# A minibinder against the strands and tail of a bacterial dehydratase

A phenylalanine ends the chain of 3-hydroxydecanoyl-[acyl-carrier-protein] dehydratase from Yersinia pestis. This aromatic residue, the tail leading to it and several neighbouring strands form the site for a 76-residue minibinder. All structures and binding changes described here are computational predictions rather than observations.

Target sequence: MVDKRESYTKEDLEASGRGELFGAGGPPLPAGNMLMMDRIVKMIEDGGSHNKGYVEAELDINPDLWFFGCHFIGDPVMPGCLGLDAMWQLVGFYLGWLGGEGKGRALGVGEVKFTGQVLPDAKKVTYRINFKRVIMRKLIMGVADGEVLVDGKVIYTATDLKVGLFKDTNAF

Starting binder: GLDFDHDLDPDSEADLDILIDLAFLADEFDELSDEDKKKLKRVAKRLAKQRDLFIKSGNPIVLEILEYVVDVVLNR

Modelled complex:
Amino acid sequence: MVDKRESYTKEDLEASGRGELFGAGGPPLPAGNMLMMDRIVKMIEDGGSHNKGYVEAELDINPDLWFFGCHFIGDPVMPGCLGLDAMWQLVGFYLGWLGGEGKGRALGVGEVKFTGQVLPDAKKVTYRINFKRVIMRKLIMGVADGEVLVDGKVIYTATDLKVGLFKDTNAF
Amino acid sequence: GLDFDHDLDPDSEADLDILIDLAFLADEFDELSDEDKKKLKRVAKRLAKQRDLFIKSGNPIVLEILEYVVDVVLNR
């Protein structure tokens, strides 16, 4: 039985990465450098723009984050693909939060737009995920729209982020 | 949509999107119009005939989605 909390600390998200948050069958978040948020500040099952679920998470920005040292040398900027992956991470997390079991796999995304950037002098990135459709039966899948904000300004949008939880992923 | 009359390719990314859309339609089956229910049943019967092709493809995720559509639509 998943304890459906409204928020999660960094330590909780790290526990998810070790398989220790939602039980042995639940989907883990990525661990280490691939965990793209420091906290979840809001989890709502029947909220958001479609009343199908809402997740809001945050990543604190500072110049010492790993990607600034390599992306790119002399031109540090957060890779857009990490913001996209963060949104997929949160779609998978929500399915586990609802009690879904299995390994999370991104199944696709519709349109993705990058209209701004995250520089080392930014303070905070915010992710907003609005679910449109969720299957929680033998098949576990979710479809959501997402936004990435830097210091309150929307810089990325994604439509139809698709994630499923699966027990057998060998040939995917 | 529901008007296509060709087999799906388990290795096609475009056909995976179609299969995902079919899974969500199958999940909403009771809310569909009578016309759309009939169309979805015909699609599901076609998918059921393709089961061995999807098994042979060796992609268990795609097979699981197909099985969900077939089970929900045809075993009601």

Below, residues numbered above 100 belong to the target, and all others to the binder. Helix 1 of the binder lays I20 and F24 across the strands, flanked by salt bridges from D17, D27 and E28. Helix 3 brings P60 and I61 to the tail ending in F172, and I65 and Y68 to the region around L139. Each variant is made from the running best, initially the starting binder.

## The hydrophobic contacts of helices 1 and 3

Predicted affinity following A23L, F24H and I61V turns out far lower. Originally, A23 grazes I135, L139 and M141, F24 spreads over R133, V134, I135, M141 and V143, and I61 touches R105, F166, T169 and F172. The variant has no reliable pose. A more polar ring, a shorter side chain at 61 or crowding at 23 could each be responsible.

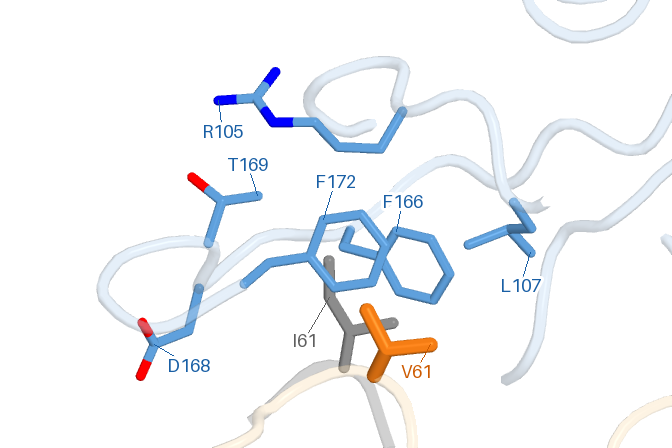
I61V laid onto the earlier pose near R105, F166 and F172, with the old side chain gray, the new one orange and target residues blue. Here and below, any dashes link polar atoms that lie close in one sampled model; only those that persist from model to model count as bonds in the text.

The computed binding call for P60E, I61L and Y68F is a loss. P60 rests against D168 and A171, and glutamate there brings a negative charge close to D168, probably unfavourably. L61 misses T169, and N59 leaves F172. F68 retains the tyrosine's contacts with I135, R137 and L139.

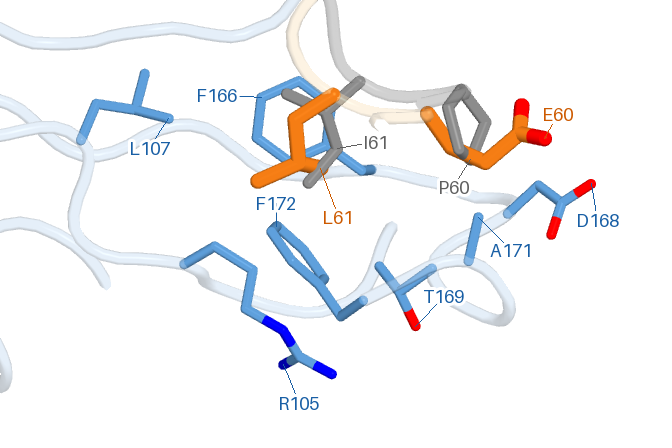
I61L and P60E beside D168, T169, A171 and F172.

The prediction makes L25V, I61L and Y68D a loser for binding. Position 25 only brushes R133 either way, while L61 misses both T169 and F172. D68 gives up I135 for a salt bridge with R137, which also gains contacts from A23 and V72. These additions apparently cannot repay the lost packing.

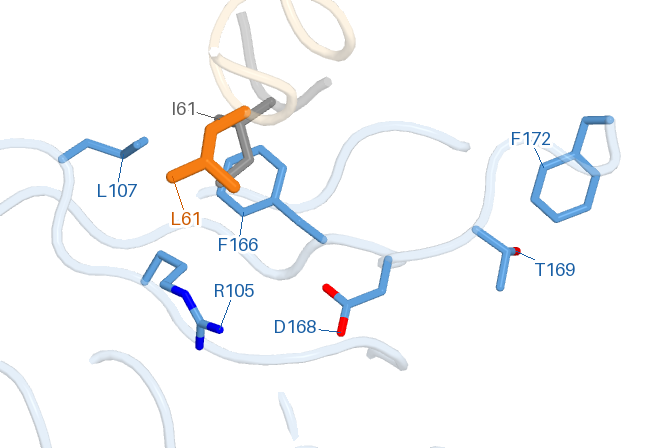
I61L among R105, F166, T169 and F172.

## Helix 1 on the strands

For F24V and D27I, the predicted outcome is a large loss of affinity. No dependable pose emerges. Valine offers far less surface than the ring that spans the strands, and isoleucine cannot reproduce the salt bridge from D27 to R137.

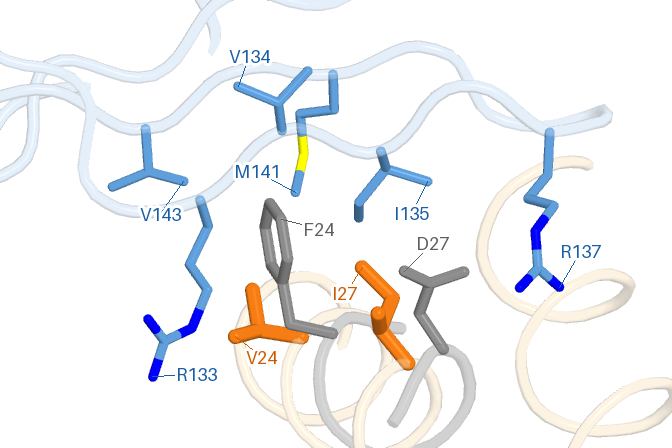
F24V and D27I beside R133, I135, R137 and M141.

When it comes to F24V, D27S and E64D, modelled binding gets much worse. Of the ring's former partners, V24 reaches only R133. S27 keeps I135 but loses the R137 bridge, the shorter D64 hardly reaches F166, and I65 slips off M141. Shortening these side chains seems to leave the strands poorly covered.

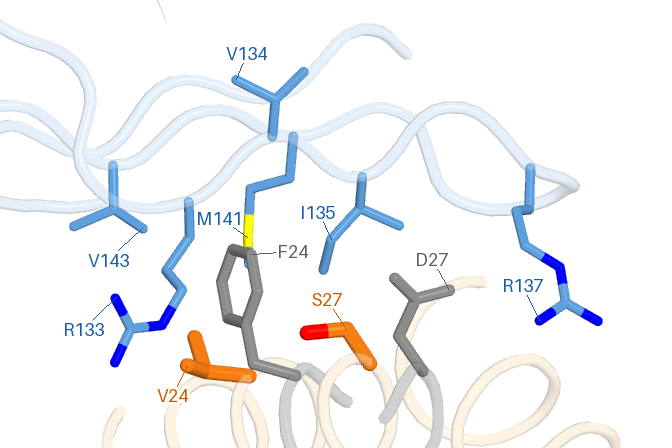
F24V and D27S with R133, I135, R137, M141 and V143.

## The start of helix 3 and the target's tail

The P60K and E67L variant is predicted to perform better than the running best. K60 keeps the proline's contact with D168, exchanges A171 for N170, and forms a backbone-to-backbone hydrogen bond with N170. Lysine has the backbone NH that proline lacks, and its charge suits an acidic neighbour, although no salt bridge appears. Position 67 makes no lasting target contact before or after, so K60 is the likelier cause. Both changes are carried forward.

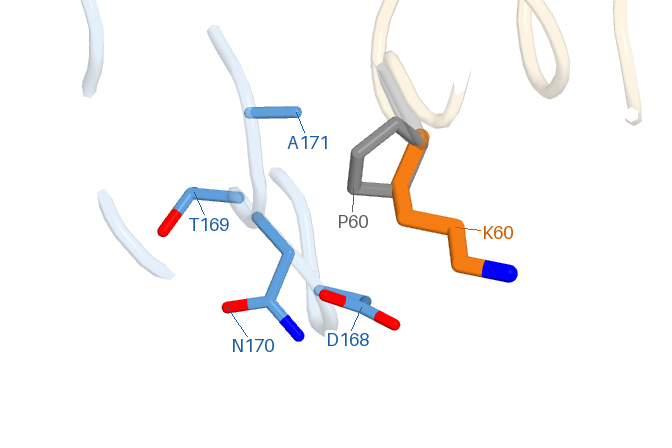
P60K beside D168, N170 and A171.

Computed affinity following F24Q, N59L and K60Y turns out much lower. The variant cannot be placed with confidence. Glutamine puts a polar amide on the largely hydrophobic patch under F24, which now includes G142. The other changes disturb N59, in the loop against A171 and F172, and K60 beside N170.

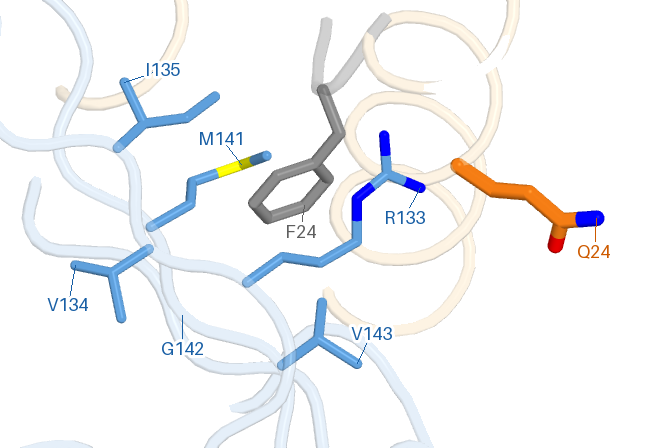
F24Q laid onto the earlier pose over I135, M141, G142 and V143.

The predicted call for N59L, K60Y and E64I is a heavy loss. The pose is again uncertain, even with F24 intact. N59 and K60 normally meet the tail, while E64 lies against L139 and F166. Replacing these polar residues with more hydrophobic ones may suit the tail poorly or disturb the start of helix 3.

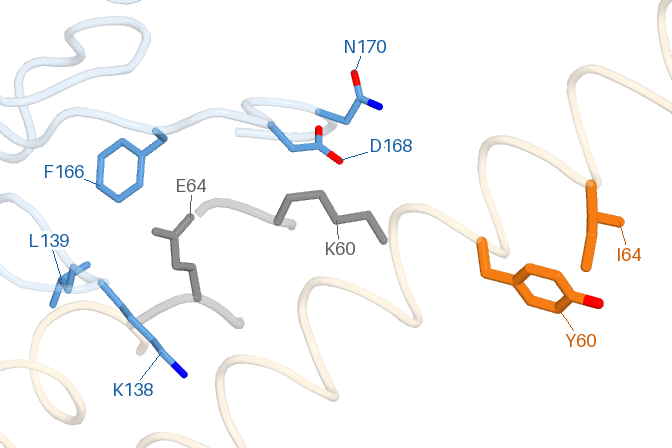
E64I and K60Y laid onto the earlier pose near L139, F166, D168 and N170.

## The edge at L107 and K162

By prediction, D17Q, L25F and L53K make a winner for binding. D17 forms a salt bridge with K162, whereas Q17 hydrogen-bonds to both K162 and the backbone of L107. The longer amide can donate as well as accept, which plausibly helps. F25 merely grazes R133, and position 53 in helix 2 remains without steady target contact. Elsewhere, N59 gains a hydrogen bond to the A171 backbone and I20 leaves K162. This becomes the running best.

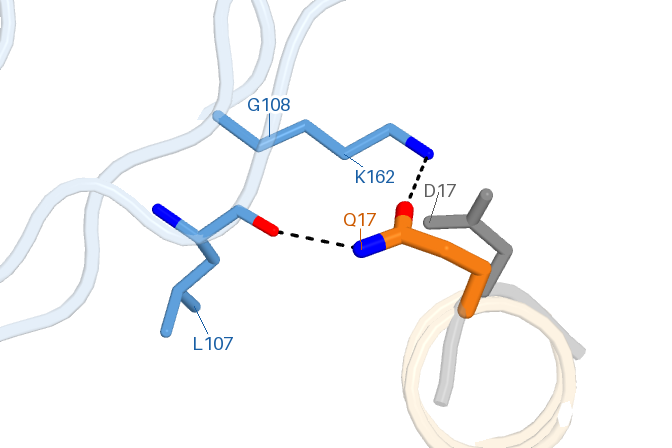
D17Q with L107, G108 and K162.

For Q17V, K60R and I65V, the predicted outcome is a steep drop in affinity. V17 loses the glutamine's hydrogen bonds, and V65 keeps L139 but falls short of M141 and F166. R60 gains a salt bridge with D168, yet the backbone bond to N170 disappears, as does the bond from N59 to A171. The new charge pair seems insufficient compensation.

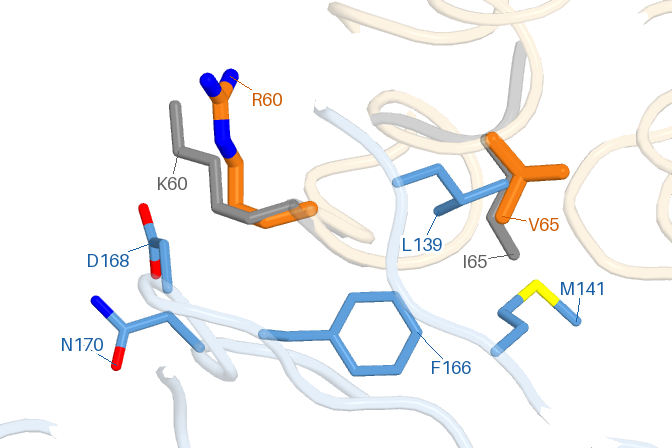
K60R and I65V near L139, M141, F166, D168 and N170.

## Around I135 and F166

With F24L, D27Y and I61K, modelled binding gets far worse. No trustworthy pose is found. Leucine lacks the broad face F24 presents to the strands, tyrosine removes the charge paired with R137, and lysine brings positive charge to a position touching R105 and F166. Their separate effects are unknown.

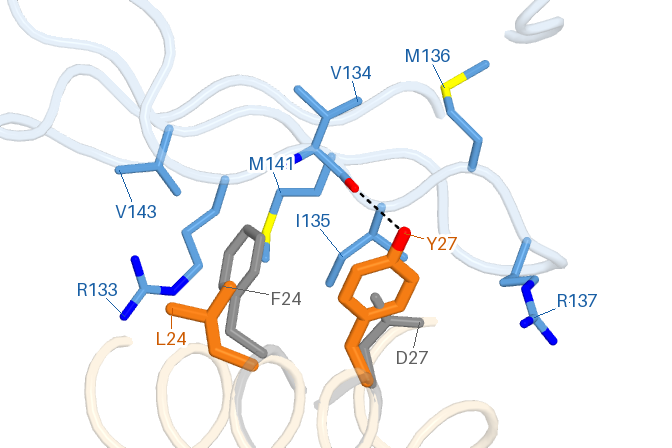
F24L and D27Y beside I135, R137, M141 and V143.

The D27E, N59L and I61F variant is predicted to perform far worse than the running best. Its placement is unresolved. Glutamate preserves the charge facing R137 but lengthens the side chain. Leucine replaces the asparagine bonded to A171, and a ring at 61 may fit badly between F166 and F172.

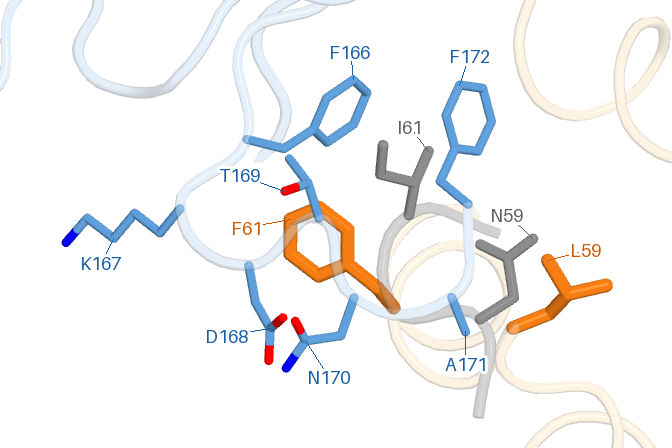
I61F and N59L laid onto the earlier pose near F166, A171 and F172.

Predicted affinity following F24Y, I61E and I65V turns out sharply lower. Y24 gains a backbone hydrogen bond to R133 but loses V134 and G142. E61 forms a salt bridge with R105 while abandoning T169 and F172, and V65 again retains only L139. D71 pairs with K138, but N59 and K60 lose their hydrogen bonds to the tail. Added salt bridges again appear a poor exchange for close fit.

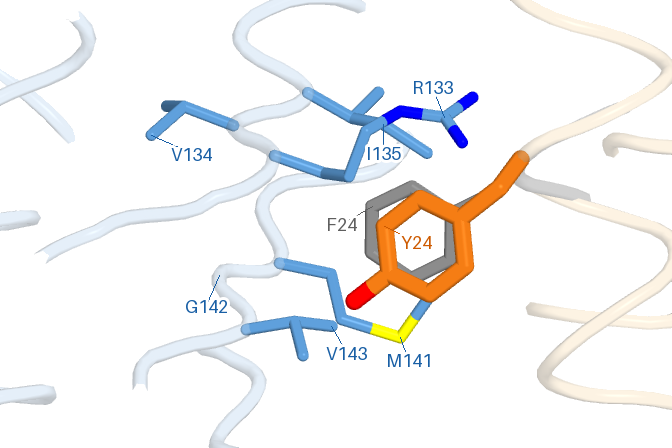
F24Y over R133, V134, I135, M141 and G142.

## The flanks at R133, V134 and L139

The computed call for E28K, G58M and E64V is a large loss. The model settles on no convincing pose. Lysine reverses the charge that pairs with R133, and methionine adds bulk to a loop glycine skimming N170 and A171. Valine shortens the side chain lying against L139 and F166. Any of these could contribute.

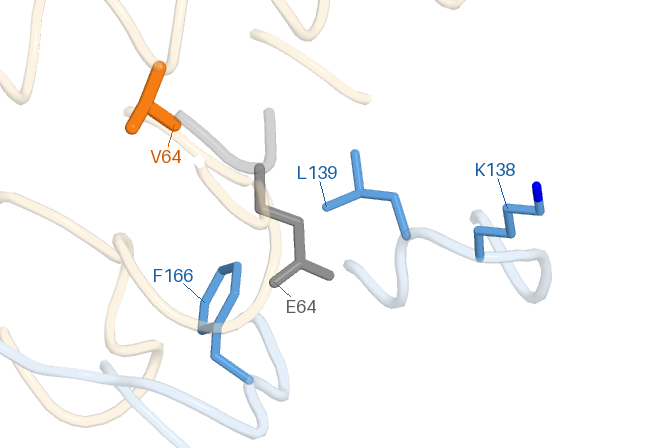
E64V laid onto the earlier pose beside K138, L139 and F166.

The prediction marks L16F, D27N and L66Y as a winner for binding. L16 scarcely meets F172, whereas the larger F16 settles against both F172 and L107. N27 stays on I135 and trades the R137 salt bridge for a hydrogen bond to the V134 backbone, a role suited to its amide. Position 66 has no steady target contact in either form. Both the ring and the amide may help, and all three changes are kept.

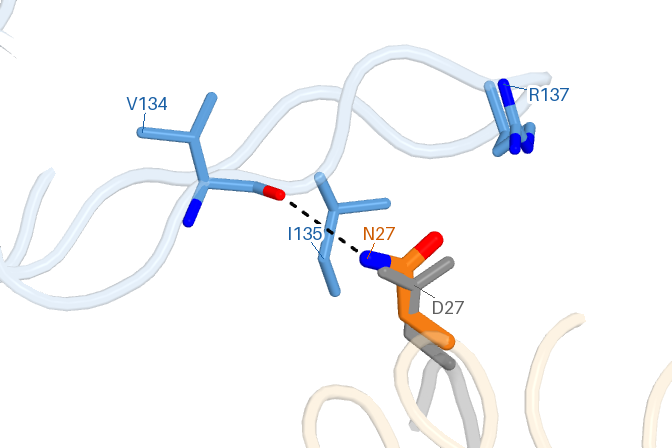
D27N with V134, I135 and R137.

## Where the helices meet F172

For D21N, I61S and E64H, the predicted outcome is a major loss of affinity. N21 turns a faint contact with R133 into a hydrogen bond, H64 adds one to the K138 backbone, and K60 bridges to D168. However, the small S61 loses R105 and T169, both F16 and N59 leave F172, and N59 releases A171. The loosened tail probably outweighs the polar gains.

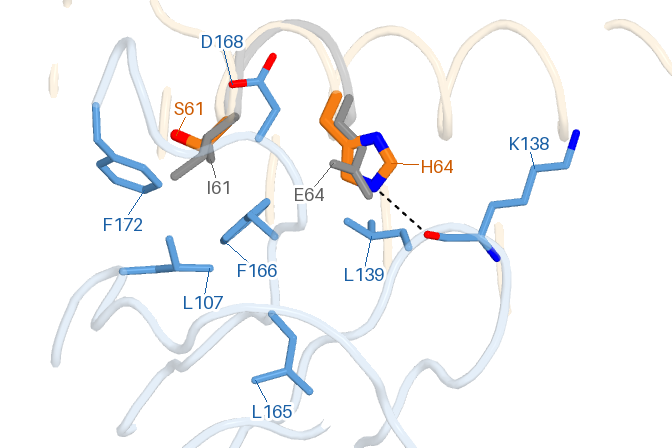
I61S and E64H near K138, L139, F166 and F172.

When it comes to N27Q, E28A and I61L, modelled binding gets much worse. The longer Q27 keeps I135 but misses the V134 backbone, and A28 cannot form the R133 salt bridge. L61 and F16 both lose F172, F24 loses G142, and N59 loses its bond to A171. Chemically mild swaps may still spoil a fit that depends on length and branching.

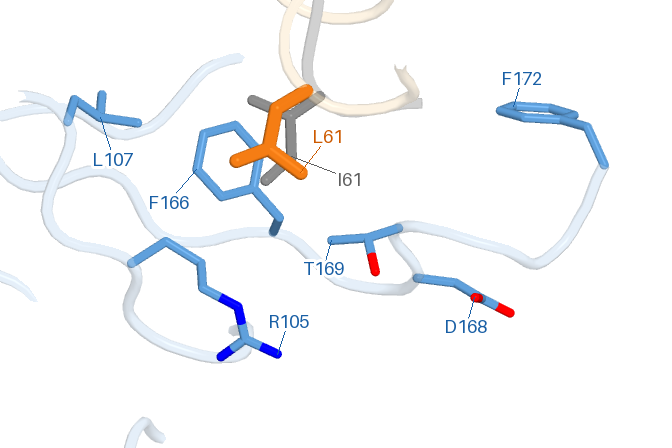
I61L beside R105, F166, T169 and F172.

## What this target wants

The best design overall carries L16F, D17Q, L25F, D27N, L53K, P60K, L66Y and E67L. It is predicted to bind far better than the starting binder, and its modelled interface is confident.

Final binder: GLDFDHDLDPDSEADFQILIDLAFFANEFDELSDEDKKKLKRVAKRLAKQRDKFIKSGNKIVLEIYLYVVDVVLNR

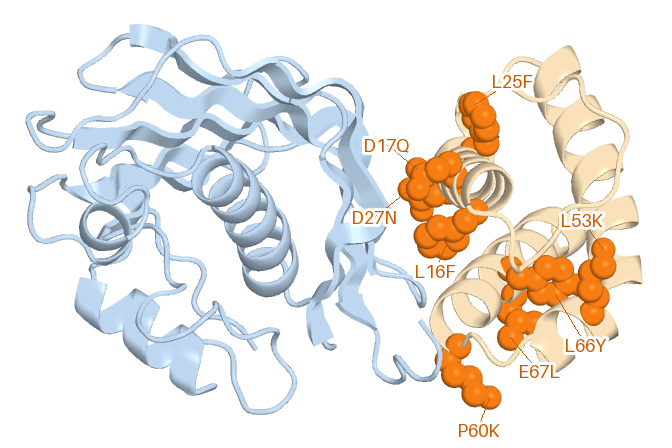
The whole final complex, with the target pale blue, the binder pale orange and side chains that differ from the start as orange spheres.

The predictions favor a hydrophobic centre, with phenylalanine at 24 across the strands, isoleucine at 61 between F166 and F172, and isoleucine at 65 reaching M141. F16 and I20 cover L107, while Y68 lies against I135, R137 and L139. Every variant replacing F24, I61 or I65 is predicted to bind less well, although none tests such a change alone.

Around this centre, the predictions favor hydrogen bonds to the target's backbone: Q17 to L107, N27 to V134, N59 to A171, and the main chain of K60 to N170. They also support keeping E28 opposite R133 and the long E64 against L139 and F166.

The changes to avoid are those that shrink, reshape or add polarity to the central side chains, put an acid beside D168 or a base beside R133, or gain a salt bridge at the cost of packing and backbone hydrogen bonds.